Side-chain changes in a minibinder against a bacterial glutathione peroxidase

The target was a bacterial glutathione peroxidase, with the sequence: MLIPLLLACLSPVLPGGTMSPPASAAANPAWYADLPALDGAPLASDAVAGKVVLIVNVASKCGFTPQYEGLEKLHQTYKDRGFTVLGAPSNQFGGQEPGAPAEIASFCKLNYGVTFPLLAKQEVKGPGKSKLYAWLEGSGVGGGSSVKWNFEKFLVARDGRVLARWRSFTGPDSKELVAAIERALAE

The starting design was a 69-residue minibinder, with the sequence: QDFLEFLDDLADEEYAKEFTKDFKDAPKELKDSAKELFEAKKKGASKKKLKKLFKKFDKLLSEEMKKRQ

The predicted pose of the binder on its target:
Amino acid sequence: MLIPLLLACLSPVLPGGTMSPPASAAANPAWYADLPALDGAPLASDAVAGKVVLIVNVASKCGFTPQYEGLEKLHQTYKDRGFTVLGAPSNQFGGQEPGAPAEIASFCKLNYGVTFPLLAKQEVKGPGKSKLYAWLEGSGVGGGSSVKWNFEKFLVARDGRVLARWRSFTGPDSKELVAAIERALAE
Amino acid sequence: QDFLEFLDDLADEEYAKEFTKDFKDAPKELKDSAKELFEAKKKGASKKKLKKLFKKFDKLLSEEMKKRQ
Repeated sequence: MLIPLLLACLSPVLPGGTMSPPASAAANPAWYADLPALDGAPLASDAVAGKVVLIVNVASKCGFTPQYEGLEKLHQTYKDRGFTVLGAPSNQFGGQEPGAPAEIASFCKLNYGVTFPLLAKQEVKGPGKSKLYAWLEGSGVGGGSSVKWNFEKFLVARDGRVLARWRSFTGPDSKELVAAIERALAE
Repeated sequence: QDFLEFLDDLADEEYAKEFTKDFKDAPKELKDSAKELFEAKKKGASKKKLKKLFKKFDKLLSEEMKKRQ
């Protein structure tokens, strides 16, 4: 660190506003602190702590809603290796999650057998976006753009680094997504 | 409601382009339905017409997603 001043005189990257590595993608092992679960209680820390987490904004009445089946399969495949899916219900895209928490929970369980945790319904874009989605967007992963539709996916490492992002049309069976989960689990 | 807010978002041309970008590799009928919704909003179609176009798009999307599961 004290030596960088001499090396900086020789560095080819100084002019033009060299960007630091994204500090927001740094480890954040307490990213889940104070997150409310769907039933309004705090999310149990053992639901996500130390795990690779696939965070997905979800809705019950969306054309992408059948992806719940693949998300549950993904959860079951990897849960014993320190993985979980984490669903974040949102009504912001087409009004497709209008239900109260009990209706959302019942729908997911009865129609798709969902066993992975669900968060309280929240905003995922705009000035009212939740702390969670402000952090995910602020990581800069996938270009840092706001969420544009239901079933966008963010992968978070065991230590809370945001690793990857996929848009809605990328299903939970995507080879690229599955490969990223495998790499994250191997760390 | 949040559906009406979504329709207002579609008036933003950049938002609407990002919304439809997810479907560039989708089957033609699904892609065409997304484009029809966006073009109708751009041309000032009524809320009633936009709701119908959105429901058509969403149904086609659901059929495609069920096939892939």

All structures and binding effects described here were predicted by computation, and none was measured in the laboratory.

The first variant introduced D9F into the starting design, which served as the initial template. D9, in the binder's first helix, had formed a salt bridge with target K125. Predicted binding showed a large loss relative to the template. F9 lay against target K148, and the binder shifted, losing several contacts along its second helix. Binder E5 took over the salt bridge, but an uncharged ring probably suited this lysine-rich patch less well than a carboxylate.

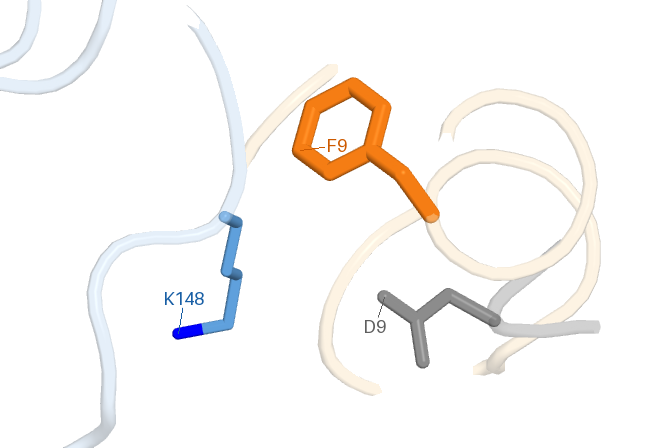
D9F is shown beside target K148, with the old binder superimposed on the new placement, the old side chain in gray, the new one in orange and the target in blue. Dashes in these pictures mark polar contacts in a single prediction; the description keeps to bonds found in a majority of the models.

D58L changed a residue in the binder's fourth helix that had touched target C62 and hydrogen-bonded to target Q96 and the G63 backbone. As modeled, it appeared to impair binding severely. The binder could not be placed reliably on the target, perhaps because leucine brought nonpolar bulk to a polar site.

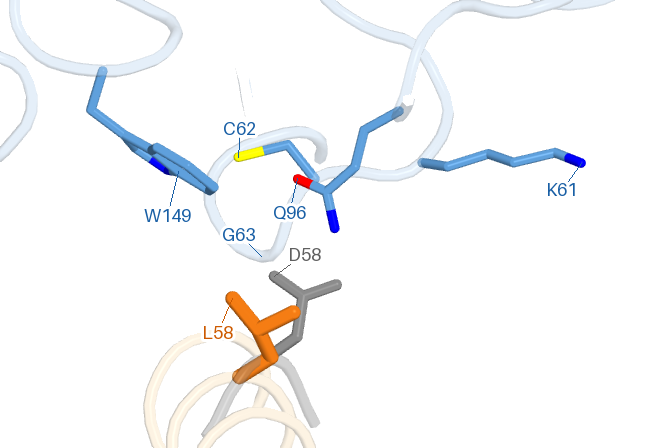
D58L is shown with target K61, C62, G63, Q96 and W149.

F54V and M65L were made together in the fourth helix. F54 had rested against target Q96 and W149, and M65 against target F64, P66, Q67 and F169. Following these changes, the target was expected to be bound far less well than by the template. No dependable arrangement of the complex emerged. Both replacements had a shorter reach and may have loosened the packing, but their effects could not be separated.

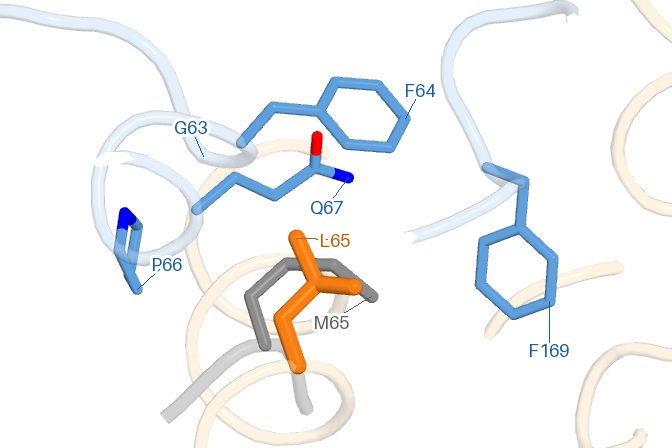
M65L is shown with target G63, F64, P66, Q67 and F169.

A26G removed a methyl group that had touched target F169 from the loop after the binder's second helix. In a word, the prediction was worse. G26 made no lasting contact with the target, although binder E5 gained a salt bridge with target K125. The loss of a small hydrophobic contact, or the added flexibility of glycine, could have been responsible.

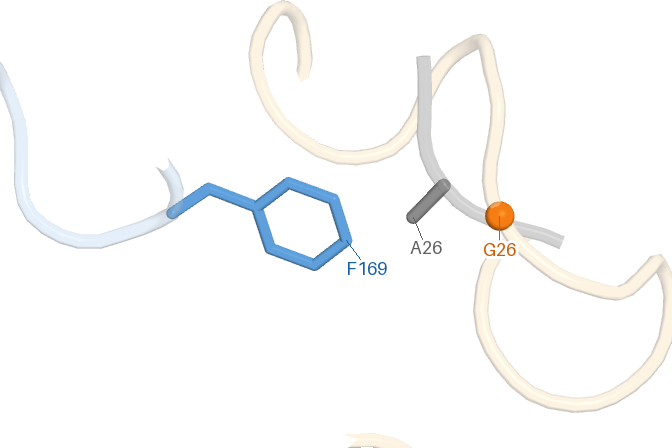
A26G is shown beside target F169.

The next variant combined D58T with Q69R. D58 had engaged target C62, G63 and Q96, while the binder's terminal Q69 had touched target P66 and E69 and hydrogen-bonded to the G70 backbone. When binding was computed, the result was approximate parity with the template, which was retained. T58 only grazed target G63 and W149, whereas R69 formed a salt bridge with target E69. The binder also moved, bringing its F6 onto target F93 and its L10 onto target W149. These gains may have offset the lost hydrogen bonds, and a small polar threonine may have been easier to accommodate than leucine.

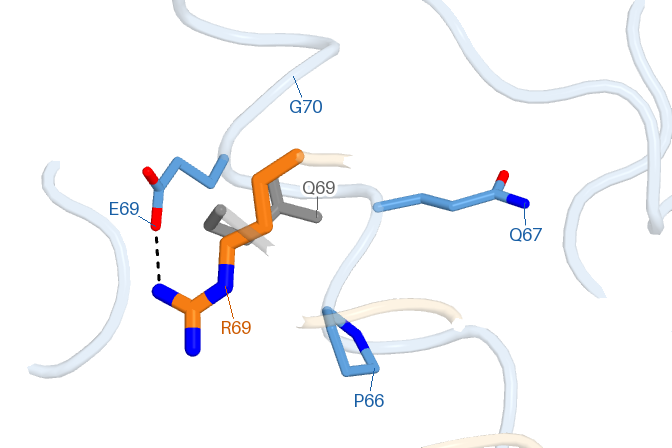
Q69R is shown with target P66, Q67, E69 and G70.

D9Y replaced the first-helix aspartate that had paired with target K125. In the model, the change appeared to weaken binding. Y9 leaned on target K148, and contacts made by binder Y15, D22 and A26 were lost. Tyrosine cost less than phenylalanine had, but both results suggested that a negative charge suited this position better than an aromatic ring.

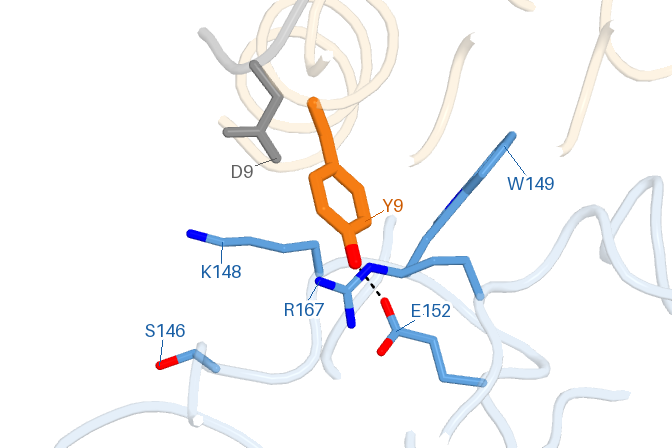
D9Y is shown with target S146, K148, W149, E152 and R167, with the old binder superimposed on the new placement.

Q1T was paired with F54N. Q1, at the binder's amino terminus, had made no persistent target contact, whereas F54 had lain against target Q96 and W149. With these changes, the target was predicted to be held much more weakly than by the template. Neither new residue kept hold of the target, and the binder shifted so that its F3 met target W149. Loss of the F54 ring was the likelier cause, although it was not tested alone.

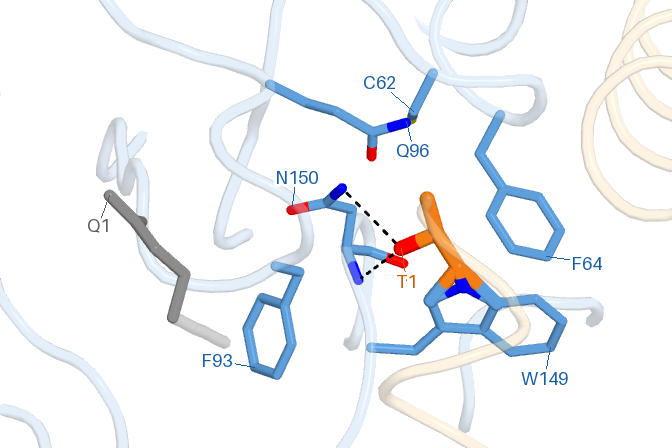
Q1T is shown in a view that includes target F64, F93, Q96 and W149, with the old binder superimposed on the new placement.

F3M and F54P replaced two binder phenylalanines, one that had touched target G94 from the first helix and one that had covered target Q96 and W149 from the fourth. Put briefly, the computed outcome was far worse. M3 reached target W149, P54 had no stable partner, and the displaced binder lost the salt bridge from its D9 to target K125. Proline may have distorted the helix as well as removing the aromatic contact, though a contribution from F3M could not be excluded.

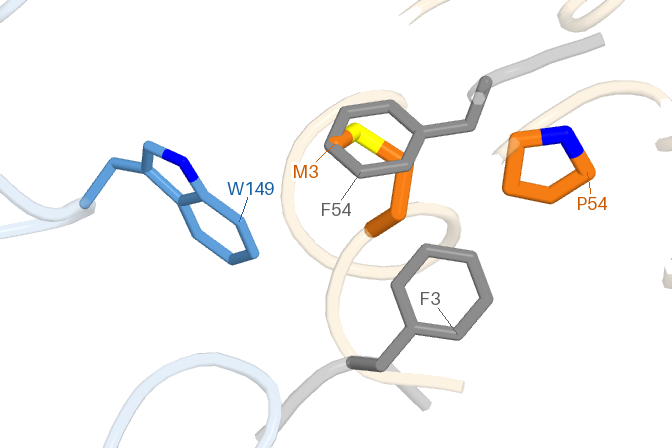
F54P and F3M are shown with target W149, with the old binder superimposed on the new placement.

D22L altered a second-helix aspartate that had formed a salt bridge with target R167 while lying near the like charge of target E152. The result for predicted binding was a loss relative to the template. L22 found no consistent contact, and the binder moved, separating its D9 from target K125 and its Y15 from target K148. Any relief of charge repulsion was apparently outweighed by the loss of polar interactions.

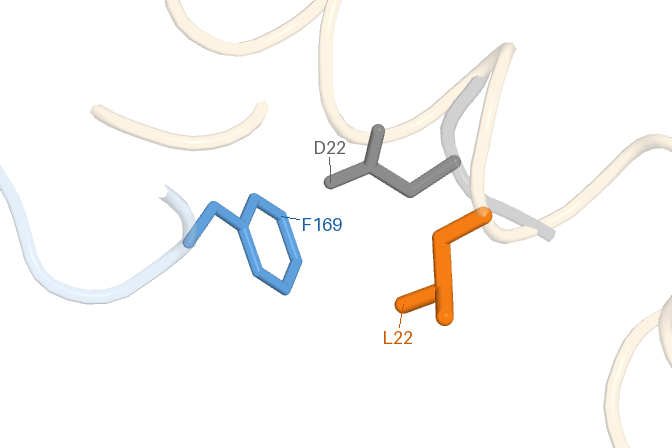
D22L is shown with target F169, with the old binder superimposed on the new placement.

D22N exchanged the same aspartate, near target R167 and E152, for its neutral amide. As modeled, it appeared to enhance binding greatly, and the variant became the template. N22 lay against target F169 and hydrogen-bonded to target T170. The binder settled into a new position in which its F6, D9 and L10 met target F93, K148 and W149, respectively, while its Y15, F23 and A26 gave up contacts. Asparagine probably helped by removing the repulsion from target E152 while, unlike leucine, remaining able to form hydrogen bonds.

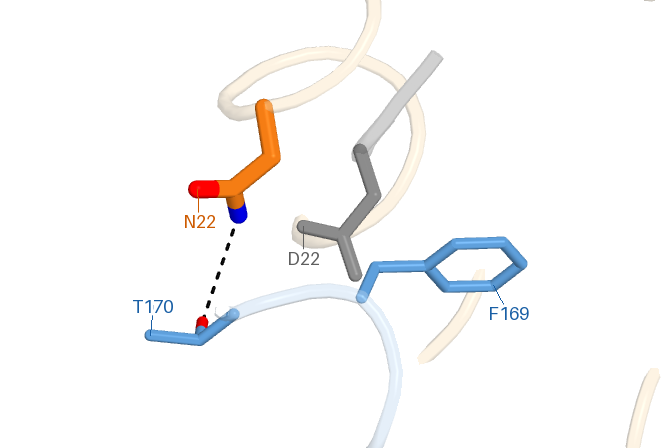
D22N is shown with target F169 and T170, with the old binder superimposed on the new placement.

On this template, F6Y added a hydroxyl to a first-helix ring that had rested on target F93 and W149. Following the change, the target was expected to be bound far more poorly. Y6 kept both contacts and gained a hydrogen bond to target W149, while binder L61 lost its contact with that tryptophan. The contacts hardly explained so large an effect, although burying a hydroxyl among aromatic rings may have been costly.

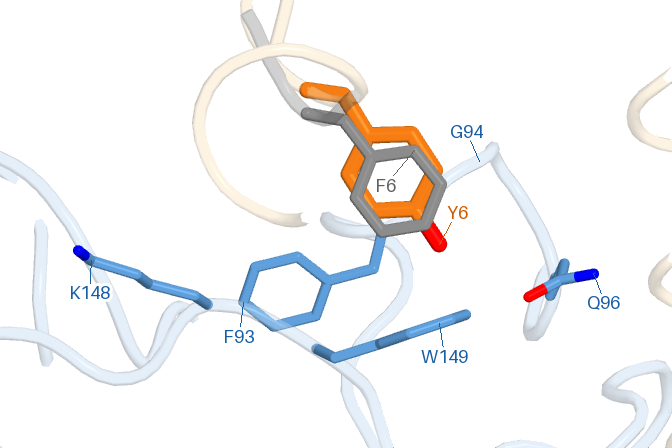
F6Y is shown with target F93, G94, Q96, K148 and W149.

M65L and K66A changed neighbors near the end of the fourth helix. M65 had spanned target F64, P66 and Q67, and K66 had touched target P66. In a word, predicted binding was weaker. Both new residues still met target P66, and L65 retained target F64 but no longer reached Q67. The hydrogen bond from binder N22 to target T170 also disappeared. The longer, more flexible methionine may have fitted this surface better, but neither change was isolated.

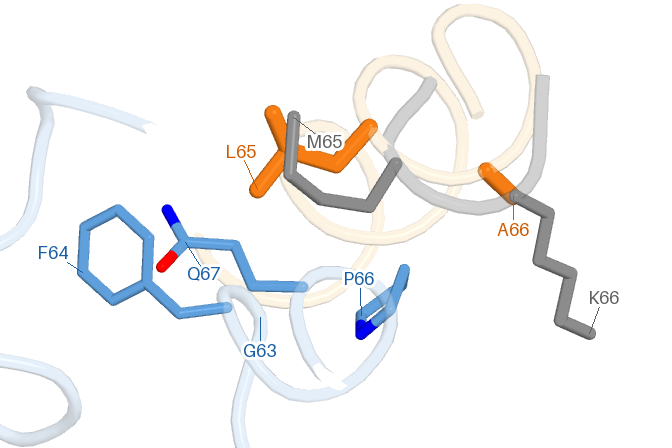
M65L and K66A are shown with target G63, F64, P66 and Q67.

E18L was combined with S62G. E18, in the second helix, had touched target R167 and hydrogen-bonded to the target backbone at R167, F169 and T170 and to the T170 side chain. S62, in the fourth helix, had rested on target G63. When binding was computed, the result was a gain over the template, and both changes were carried forward. L18 lay across target R167 and F169, while G62 only brushed target G63 and P66. Hydrophobic packing by the leucine may have outweighed the lost polar contacts, which included those of binder K21 with target E176 and binder N22 with target T170. The gain could not, however, be assigned to either change alone.

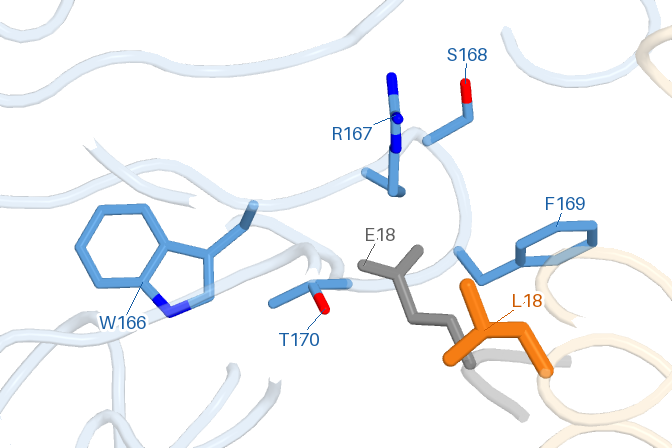
E18L is shown with target W166, R167, S168, F169 and T170.

L10I replaced a first-helix leucine that had touched target W149. In the model, it appeared to leave binding essentially unaffected, and the template was kept. I10 met the same tryptophan, suggesting that this contact tolerated either branching pattern in a hydrophobic side chain.

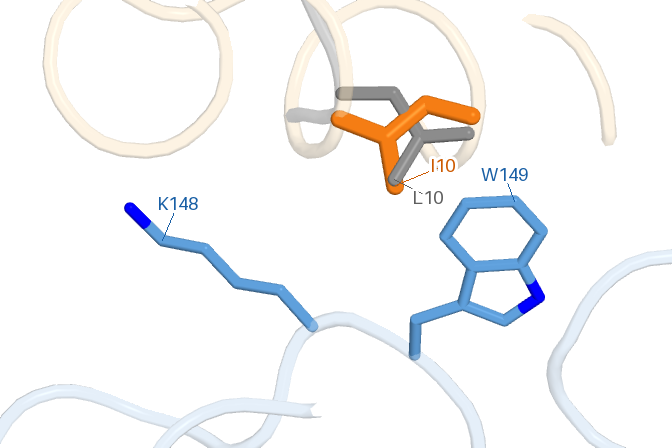
L10I is shown with target K148 and W149.

F6Y was then made together with R68K. F6 had lain against target F93, G94 and W149, whereas R68, in the fourth helix, had only skimmed target D173. With these changes, the target was predicted to be bound much less well than by the template. K68 remained equally peripheral. Y6 again hydrogen-bonded to target W149, and both F54 and L61 of the binder lost contact with that residue. Given its earlier effect alone, F6Y was the probable cause, perhaps by disturbing the packing around the tryptophan.

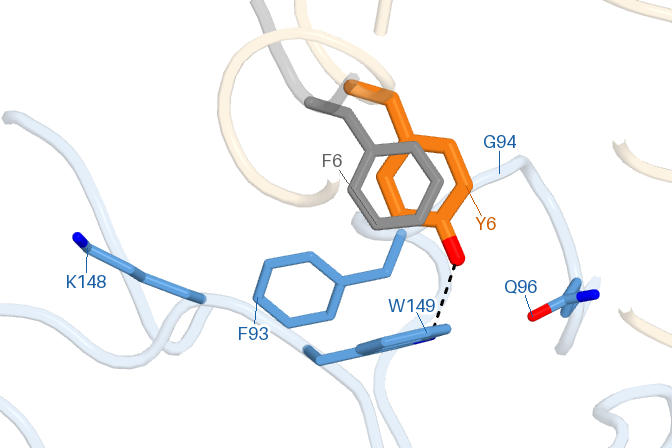
F6Y is shown among target F93, G94, Q96, K148 and W149.

F23I and F54T placed β-branched residues in the second and fourth helices. F23 had touched target F169, and F54 had touched target Q96 and W149. In short, the prediction was far worse. The binder's position on the target was too uncertain for contacts to be assigned. Lost aromatic packing or less stable helices could have been responsible, and the result matched those of the other variants lacking F54, each of which also carried a second change.

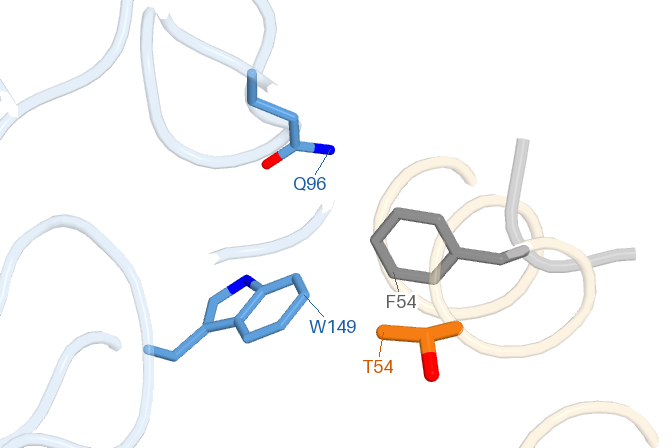
F54T is shown with target Q96 and W149.

The best design overall carried E18L, D22N and S62G. It had a confidently modeled interface and was predicted to bind far better than the starting design.

Its sequence was: QDFLEFLDDLADEEYAKLFTKNFKDAPKELKDSAKELFEAKKKGASKKKLKKLFKKFDKLLGEEMKKRQ

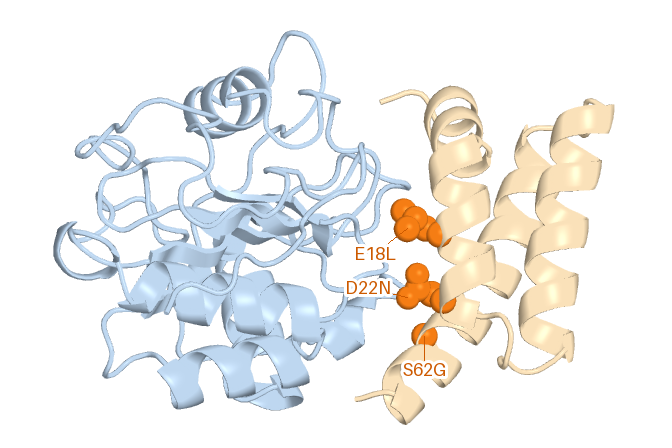
The final complex is shown with the target in pale blue, the binder in pale orange and the side chains that differ from the starting design as orange spheres.

Taken together, the predictions favored a binder that covered target W149 and F169 with largely hydrophobic side chains. Binder F6, L10, Y15, F54, F57 and L61 surrounded the tryptophan, while binder Y15, L18, F19, N22 and F23 met the phenylalanine. Binder position 6 favored phenylalanine over tyrosine, position 10 accepted leucine or isoleucine, and position 22 did better with a neutral amide than with aspartate or leucine. On the evidence of paired changes only, the predictions also favored keeping binder F54 and M65, and combining L18 with G62.

Around this core, the preferred design matched the target's polar groups. Binder D9, D12 and E14 formed salt bridges with the basic patch of target K125, K148 and R167, and binder D58 hydrogen-bonded to target G63 and Q96, with threonine tolerated there alongside Q69R. The predictions argued against an aromatic ring at binder position 9, leucine at 22 or 58, glycine at 26 in the starting design, and a hydroxyl on the ring at 6, even though that hydroxyl added a hydrogen bond.